# Substitutions in a minibinder for an SRPBCC domain-containing protein

The target is an SRPBCC domain-containing protein from Enterobacteriaceae.

Target sequence: MKTLLHAIKIKTDPERVWHALTDIAEMAAWHEGTVQGAIAVGKSLILNPKDDLRFVWETEQLVSPSLIAQICTEGPGHSVGKRLRFILSPLSDGRTLVELADGQWEDSDPHLPLCNTYWGAVLYRLKVYIEQH

Starting binder sequence: QEYSNKVYIFSQVDDNGNLIGSIPATGEELNNDPELRAKFERSKKYVSEKLGISEEEYVEKYVPIKV

The predicted pose of the binder on its target:
């Protein structure tokens, strides 16, 4: 079993990153494709990053501005039941560390490399968006 | 100039074949940094073999992003 792990550092405070990750109108500005629904405990975020690709993430826990925890309720392959976490921490130089965990996946799942690249792209788009604004 | 003016997001793969995150790189960075380019070539080989597609198809379809 594997958990996909990513980390990036963004030149801003955690509250700014939190807003970009939890406000649907803002997320629609940086996330690829369409963004619908809400990010609140018990509510679902609906993402269509590309034609014929759809994810639904139900929010299980929010601890502002440090933790977003979600479970996939709709998605391709073995995505349903996977848990996604974003952990935001302030760094001493004024940046925010954003850690992402997605799992757990079977080691042999043939989609693991694509899922890993997908999260890398999501975090990179978030970083570019925030640092340009 | 082997790589075009795009942003490439690729999986970082360790010596044991484990996915240990991802690396963003511009074509300019890949063309000018041999160590970064070596990481990209290892990743490309590993991932294309896992998917059962050519390295060229992998790079064309799954690696470049628009921001």

All structures and outcomes here are computed rather than measured, with each effect judged by comparing predicted interfaces.

## The two strands and the second helix

The first variant is S22T/V47R/I65H. In the starting binder, Ser22 on the second strand hydrogen-bonds to target His6, Val47 on the second helix rests against target Pro113, and Ile65 in the C-terminal loop touches target Ala121 and Tyr124. Computed binding goes down sharply, and the variant cannot be placed reliably on the target. Putting polar groups at nonpolar contacts may be costly, but the three effects cannot be separated.

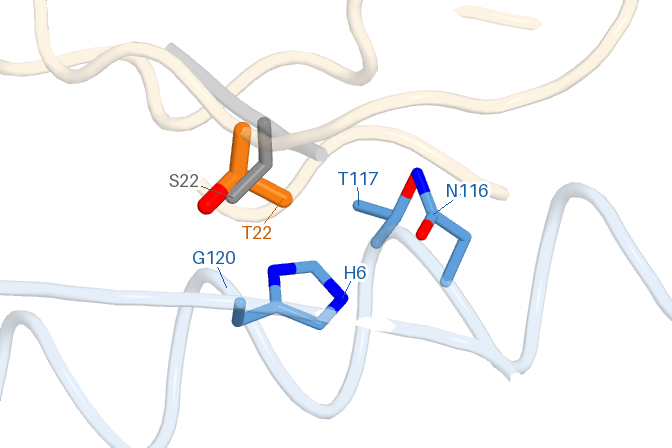
S22T near target His6, Asn116 and Thr117, overlaid on the earlier pose, with the old side chain gray, the new one orange and target residues blue. Throughout, dashed lines are the polar contacts of just the one model drawn; the text follows the consensus of the predictions, so the two can differ.

S11F alters the binder's first strand, where Ser11 hydrogen-bonds to target Asn116, Thr117 and the backbone of Pro113. The variant ranks far lower than the starting design and has no dependable bound structure. A phenyl ring cannot make the hydroxyl's hydrogen bonds, and in this sequence nothing appears to compensate.

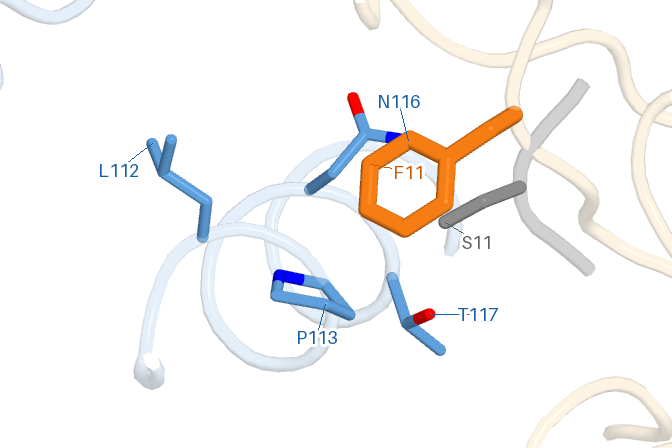
S11F beside target Leu112, Pro113, Asn116 and Thr117.

S22E replaces the binder serine that bonds to target His6 with a longer, negatively charged residue. The result is a large predicted loss, with the binder's position left uncertain. Since this substitution stands alone, it suggests that the site suits a short hydroxyl side chain better than a long carboxylate.

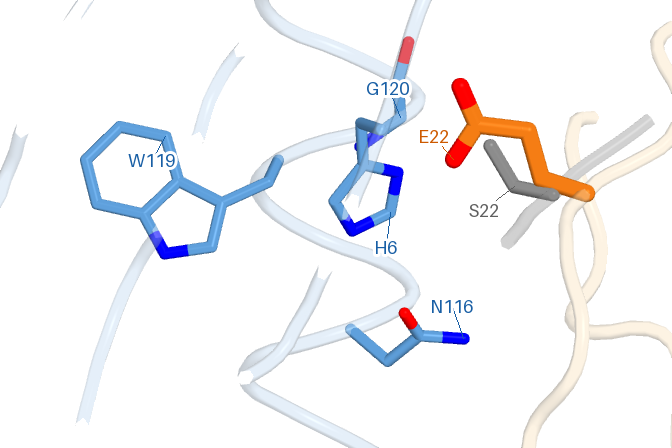
S22E with target His6, Asn116, Trp119 and Gly120.

E49K reverses a charge on the binder's second helix, where Glu49 has no lasting contact with the target. This variant is a better predicted binder and becomes the current lead. Lys49 has no regular target partner either, so the contacts do not explain the gain.

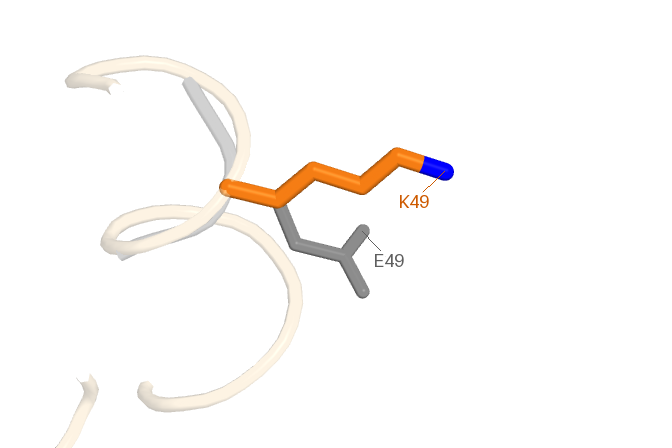
E49K, with no target residue near enough to show.

S11F is now made with Lys49 in place. In the current lead, binder Ser11 hydrogen-bonds to target Asn116 and Thr117. Computed binding again falls steeply, and no clear binding arrangement emerges. Lys49 is evidently not enough to make the exchange of hydroxyl for ring favorable.

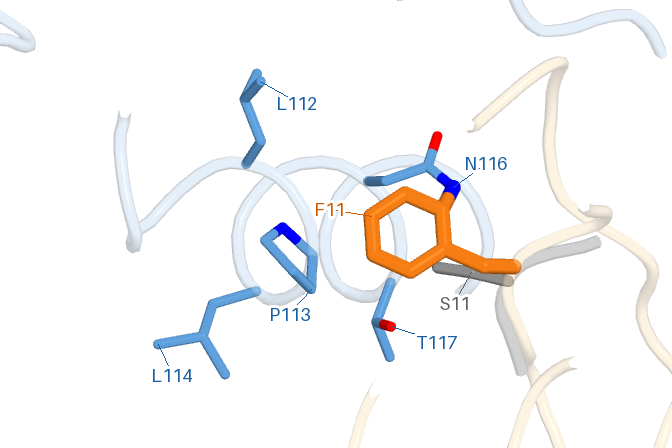
S11F among target Leu112, Pro113, Leu114, Asn116 and Thr117.

L19F/S22K/L51M changes three parts of the binder. Loop residue Leu19 lies against target Leu112 and Asn116, Ser22 bonds to target His6, and Leu51 on the second helix meets target Leu114. The combination ranks far below the current lead, and its contacts cannot be assigned. A long, charged residue at position 22 is a plausible cause, as with glutamate, although either leucine substitution could contribute.

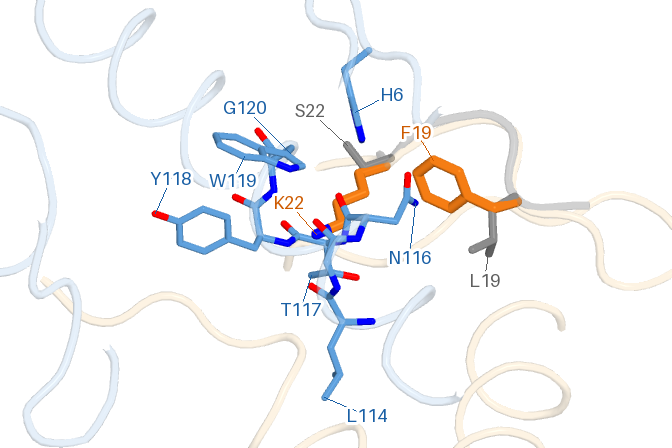
L19F and S22K overlaid on the earlier pose, with target residues including His6, Leu114 and Asn116.

In N5D/S11F/K39A, the binder gives up the Ser11 hydroxyl that bonds to target Asn116 and Thr117. It also loses Asn5 in a loop and Lys39 on the second helix, neither of which consistently touches the target. Computed binding goes up, and all three substitutions join E49K in the current lead.

Phe11 now nestles among target Leu4, Leu112, Pro113 and Asn116, a largely nonpolar patch suited to an aromatic ring. The binder's backbone gains hydrogen bonds from Leu19 to target Lys2, from Ile20 to the backbone of target Leu5, and from Ser22 to target His6. In exchange, binder Ile9 leaves target Tyr124, binder Leu19 leaves target Leu112, and binder Asn18 loses its bond to target Lys2.

Because S11F alone is a large predicted loss in the same background, N5D, K39A or both must make the difference. Neither new residue holds a target contact, so how they help is unexplained. A substitution's effect can thus depend on the company it keeps.

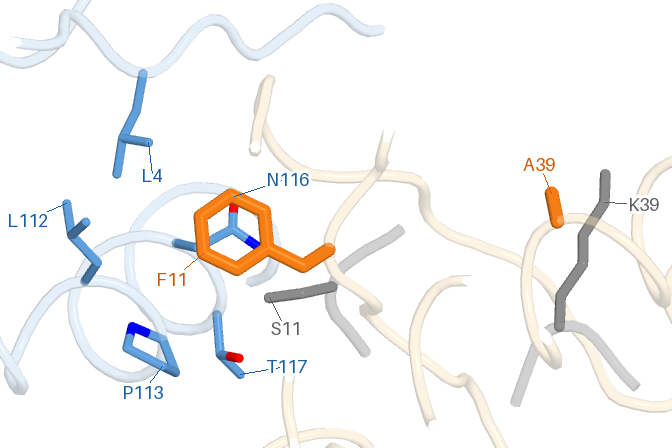
S11F and K39A, with target Leu4, Leu112, Pro113, Asn116 and Thr117.

## Around the target's helical face

The next variant is S22H/Y62I/K66V. Binder Ser22 now sits against target His6 and hydrogen-bonds to it and to Asn116. Tyr62, on the binder's third helix, covers target Pro113 and Leu114 and bonds through its backbone to Thr117, while the backbone of binder Lys66 bonds to target Arg125. This is a much poorer predicted binder, with no trustworthy placement. Histidine may crowd position 22, and isoleucine may cover less surface than tyrosine, but neither is tested alone.

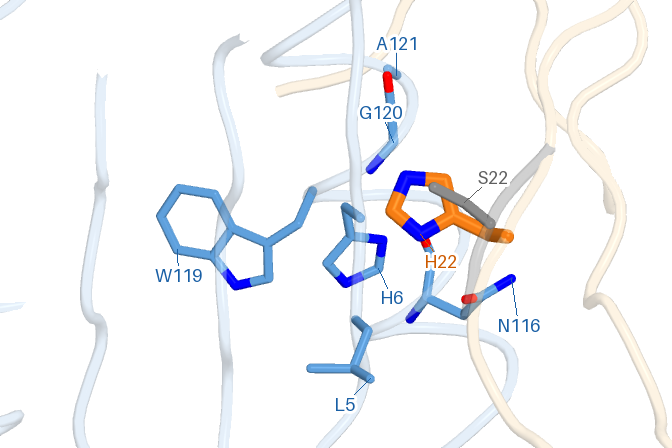
S22H overlaid on the earlier pose, near target Leu5, His6, Asn116 and Trp119.

F11W enlarges the binder ring that lies among target Leu4, Leu112, Pro113 and Asn116. A large predicted loss follows, and the complex is no longer well defined. The likely reason is shape: a site that can accept phenylalanine in this background may lack room for tryptophan's fused rings.

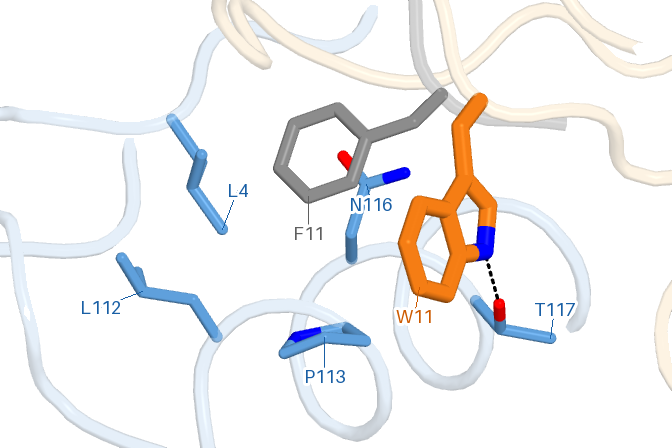
F11W with target Leu4, Leu112, Pro113, Asn116 and Thr117.

I9Q/Y62Q/K66D involves binder Ile9, on the first strand, which contacts target Thr117, Gly120 and Ala121. It also replaces binder Tyr62, over target Pro113 and Leu114, and binder Lys66, whose backbone bonds to target Arg125. The variant ranks far lower and yields no reliable contacts. Glycine and alanine leave a flat surface on the target helix that probably favors a nonpolar partner over glutamine, though the loss cannot be pinned on one substitution.

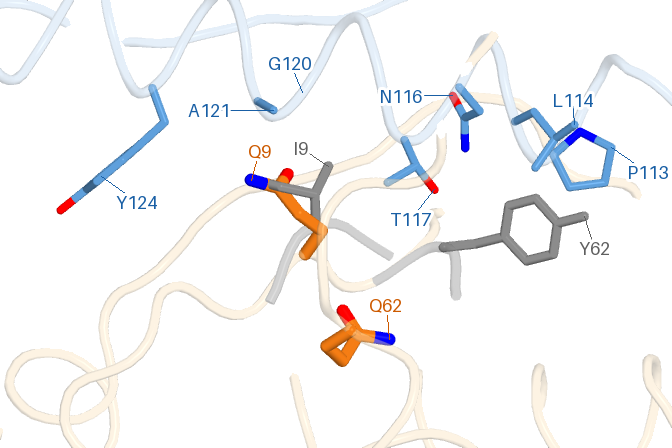
I9Q and Y62Q facing target residues including Pro113, Leu114, Thr117, Gly120 and Ala121.

L19Q/S22D/K50E acts on binder Leu19, which touches and bonds to target Lys2, and on Ser22, which bonds to target His6 and Asn116. Lys50, on the binder's second helix, hydrogen-bonds to the backbone of target Asp107. Computed binding drops a long way, leaving the binding mode unresolved. Carboxylates cannot donate hydrogen bonds as serine and lysine do, which may account for part of the drop.

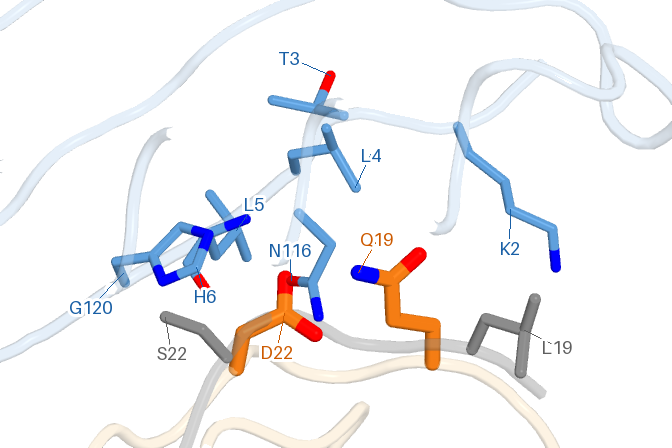
S22D and L19Q near target Lys2, Leu4, Leu5, His6 and Asn116.

## The loops and the target's strand edge

K6A trims a binder loop lysine that makes no persistent contact with the target. The variant is a far poorer predicted binder, without a convincing bound position. Contacts offer no explanation, though an effect on the binder's own fold or charge is possible.

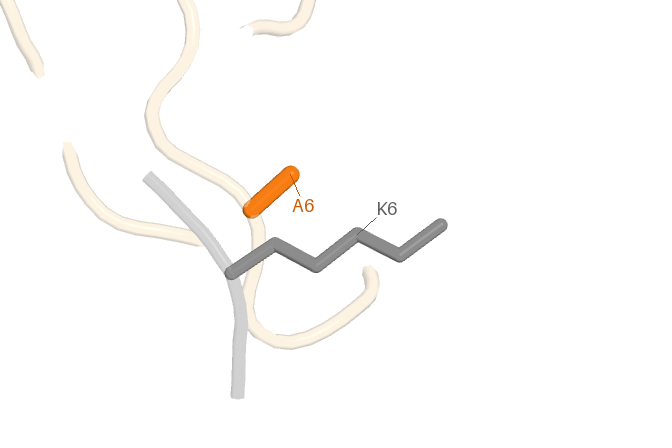
K6A, with no target residue close enough to draw.

L19W/L51D/Y62E replaces binder Leu19 beside target Lys2, binder Leu51 against target Pro113, and binder Tyr62 over target Pro113 and Leu114. The predicted loss is large, and no credible complex results. Burying acidic groups against proline and leucine would cost them their hydration with little return, a reasonable explanation that leaves the tryptophan's role open.

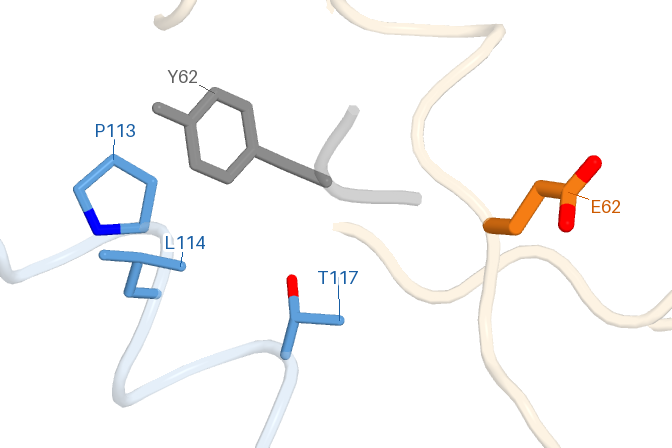
Y62E overlaid on the earlier pose, beside target Pro113, Leu114 and Thr117.

In I20L/Y46E/P64K, binder Ile20 on the second strand pairs backbone to backbone with target Leu5. The binder's Tyr46, on the second helix, and Pro64, in the C-terminal loop, have no stable target partners. The variant ranks higher, and all three substitutions are carried into the current lead. Leu20 keeps the pairing, Glu46 and Lys64 make no lasting contacts, and the backbone bonds from binder Leu19 to target Lys2 and from binder Ser22 to target His6 disappear. These changes neither explain the gain nor show which substitution supplies it.

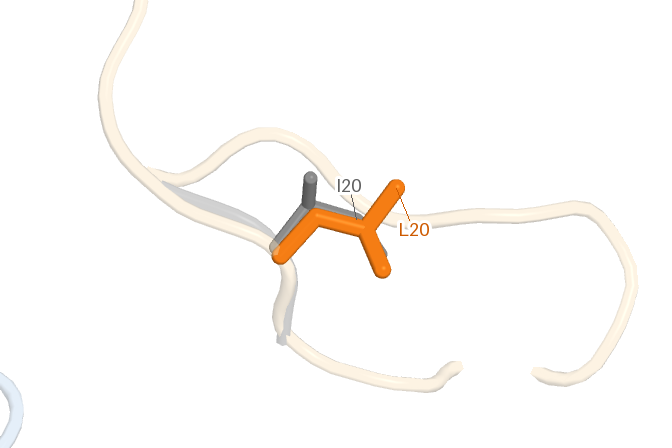
I20L, with no target residue within drawing range.

G21L/P24K/K66Q changes the binder's second strand and C-terminal loop. Gly21 only grazes target Leu4, Leu5 and Asn116, binder Pro24 rests on target Ile8, and the Lys66 backbone bonds to target Arg125. Computed binding goes far down, with no secure placement. A side chain at position 21 might obstruct the strand's approach, and lysine may suit Ile8 poorly, but the effects are confounded.

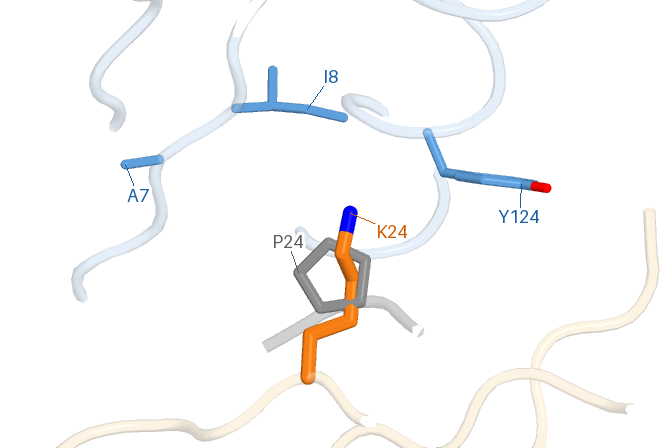
P24K near target Ala7, Ile8 and Tyr124.

L19D puts an acid in place of the binder loop leucine, which now just brushes target Lys2. The variant ranks far below the current lead. Asp19 does form a salt bridge with Lys2, and binder Ser22 gains a backbone pairing with target Ala7 and a hydrogen bond to Asn116. However, binder Ile9 loses target Thr117 and Ala121, and binder Phe11 loses target Leu112. The added polar contacts appear not to repay the lost packing.

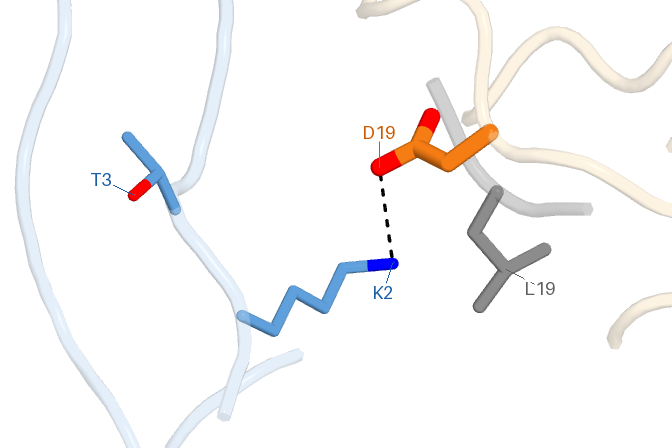
L19D with target Lys2 and Thr3, the earlier binder overlaid on the new pose.

I65H, on its own this time, changes the binder loop residue that leans on target Ala121. It brings a large predicted loss. His65 still touches Ala121, binder Leu19 and Ser22 regain their backbone bonds to target Lys2 and His6, and Ser22 settles against target Asn116. Yet Ser22 loses the backbone pairing it has with target Leu5 in the current lead. A more polar partner for alanine and a disturbed strand pairing may both contribute.

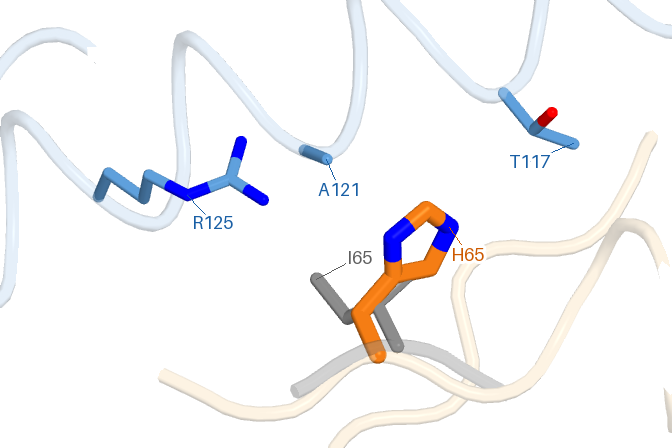
I65H beside target Thr117, Ala121 and Arg125.

G21F adds a ring to the binder's second strand, where glycine lightly touches target Leu4, Leu5 and Asn116. The variant is a much poorer predicted binder, and its position on the target is uncertain. Together with the variant containing G21L, this suggests that there is little room for bulk here, or that the strand needs glycine's backbone freedom.

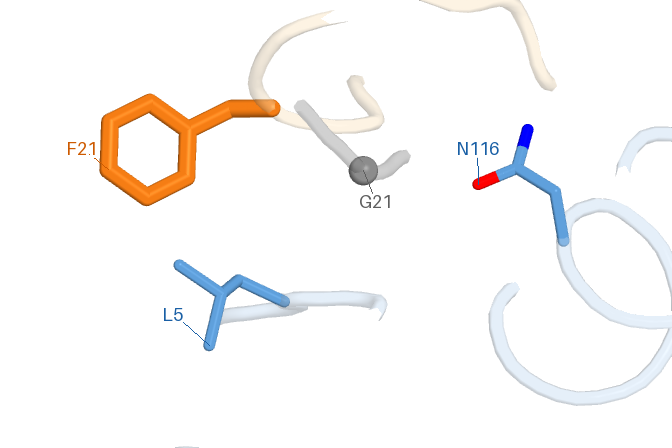
G21F with target Leu5 and Asn116.

## The interface as a whole

The best design carries N5D/S11F/I20L/K39A/Y46E/E49K/P64K. It ranks far higher than the starting design, and its interface is predicted with confidence.

Final binder sequence: QEYSDKVYIFFQVDDNGNLLGSIPATGEELNNDPELRAAFERSKKEVSKKLGISEEEYVEKYVKIKV

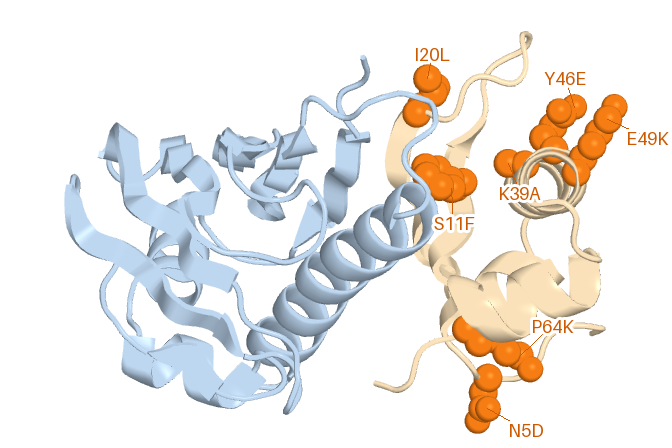
The final complex, with the target pale blue, the binder pale orange and side chains that differ from the start as orange spheres.

The predictions favor a binder that pairs with the target's strand edge while covering the neighboring helical face. Along the strand, binder Leu20 and Ser22 bond to the backbone of target Leu5, Ser22 also engages target His6 and Asn116, and binder Pro24 meets target Ile8. Small residues are preferred at binder positions 21 and 22, since every variant replacing the glycine or the serine ranks far lower.

On the helical face, the predictions favor nonpolar and aromatic side chains. Binder Phe11 covers target Leu112, Pro113 and Asn116 along with Leu4 of the strand, although it is favored only once N5D/K39A is present. Binder Leu51 and Tyr62 meet target Pro113, with the tyrosine extending to Leu114. Binder Ile9 and Ile65 cover the area around target Ala121, binder Val7 and Val67 meet target Tyr124, and the backbone of binder Lys66 bonds to target Arg125.

The predictions disfavor tryptophan at binder position 11, histidine at 65, and a salt bridge from 19 gained at the expense of packing. Polar replacements at 9, 51 and 62 also look unfavorable, though they appear only in combinations. Finally, binder residues without lasting target contacts still matter: computed binding is better with lysine at both 6 and 49.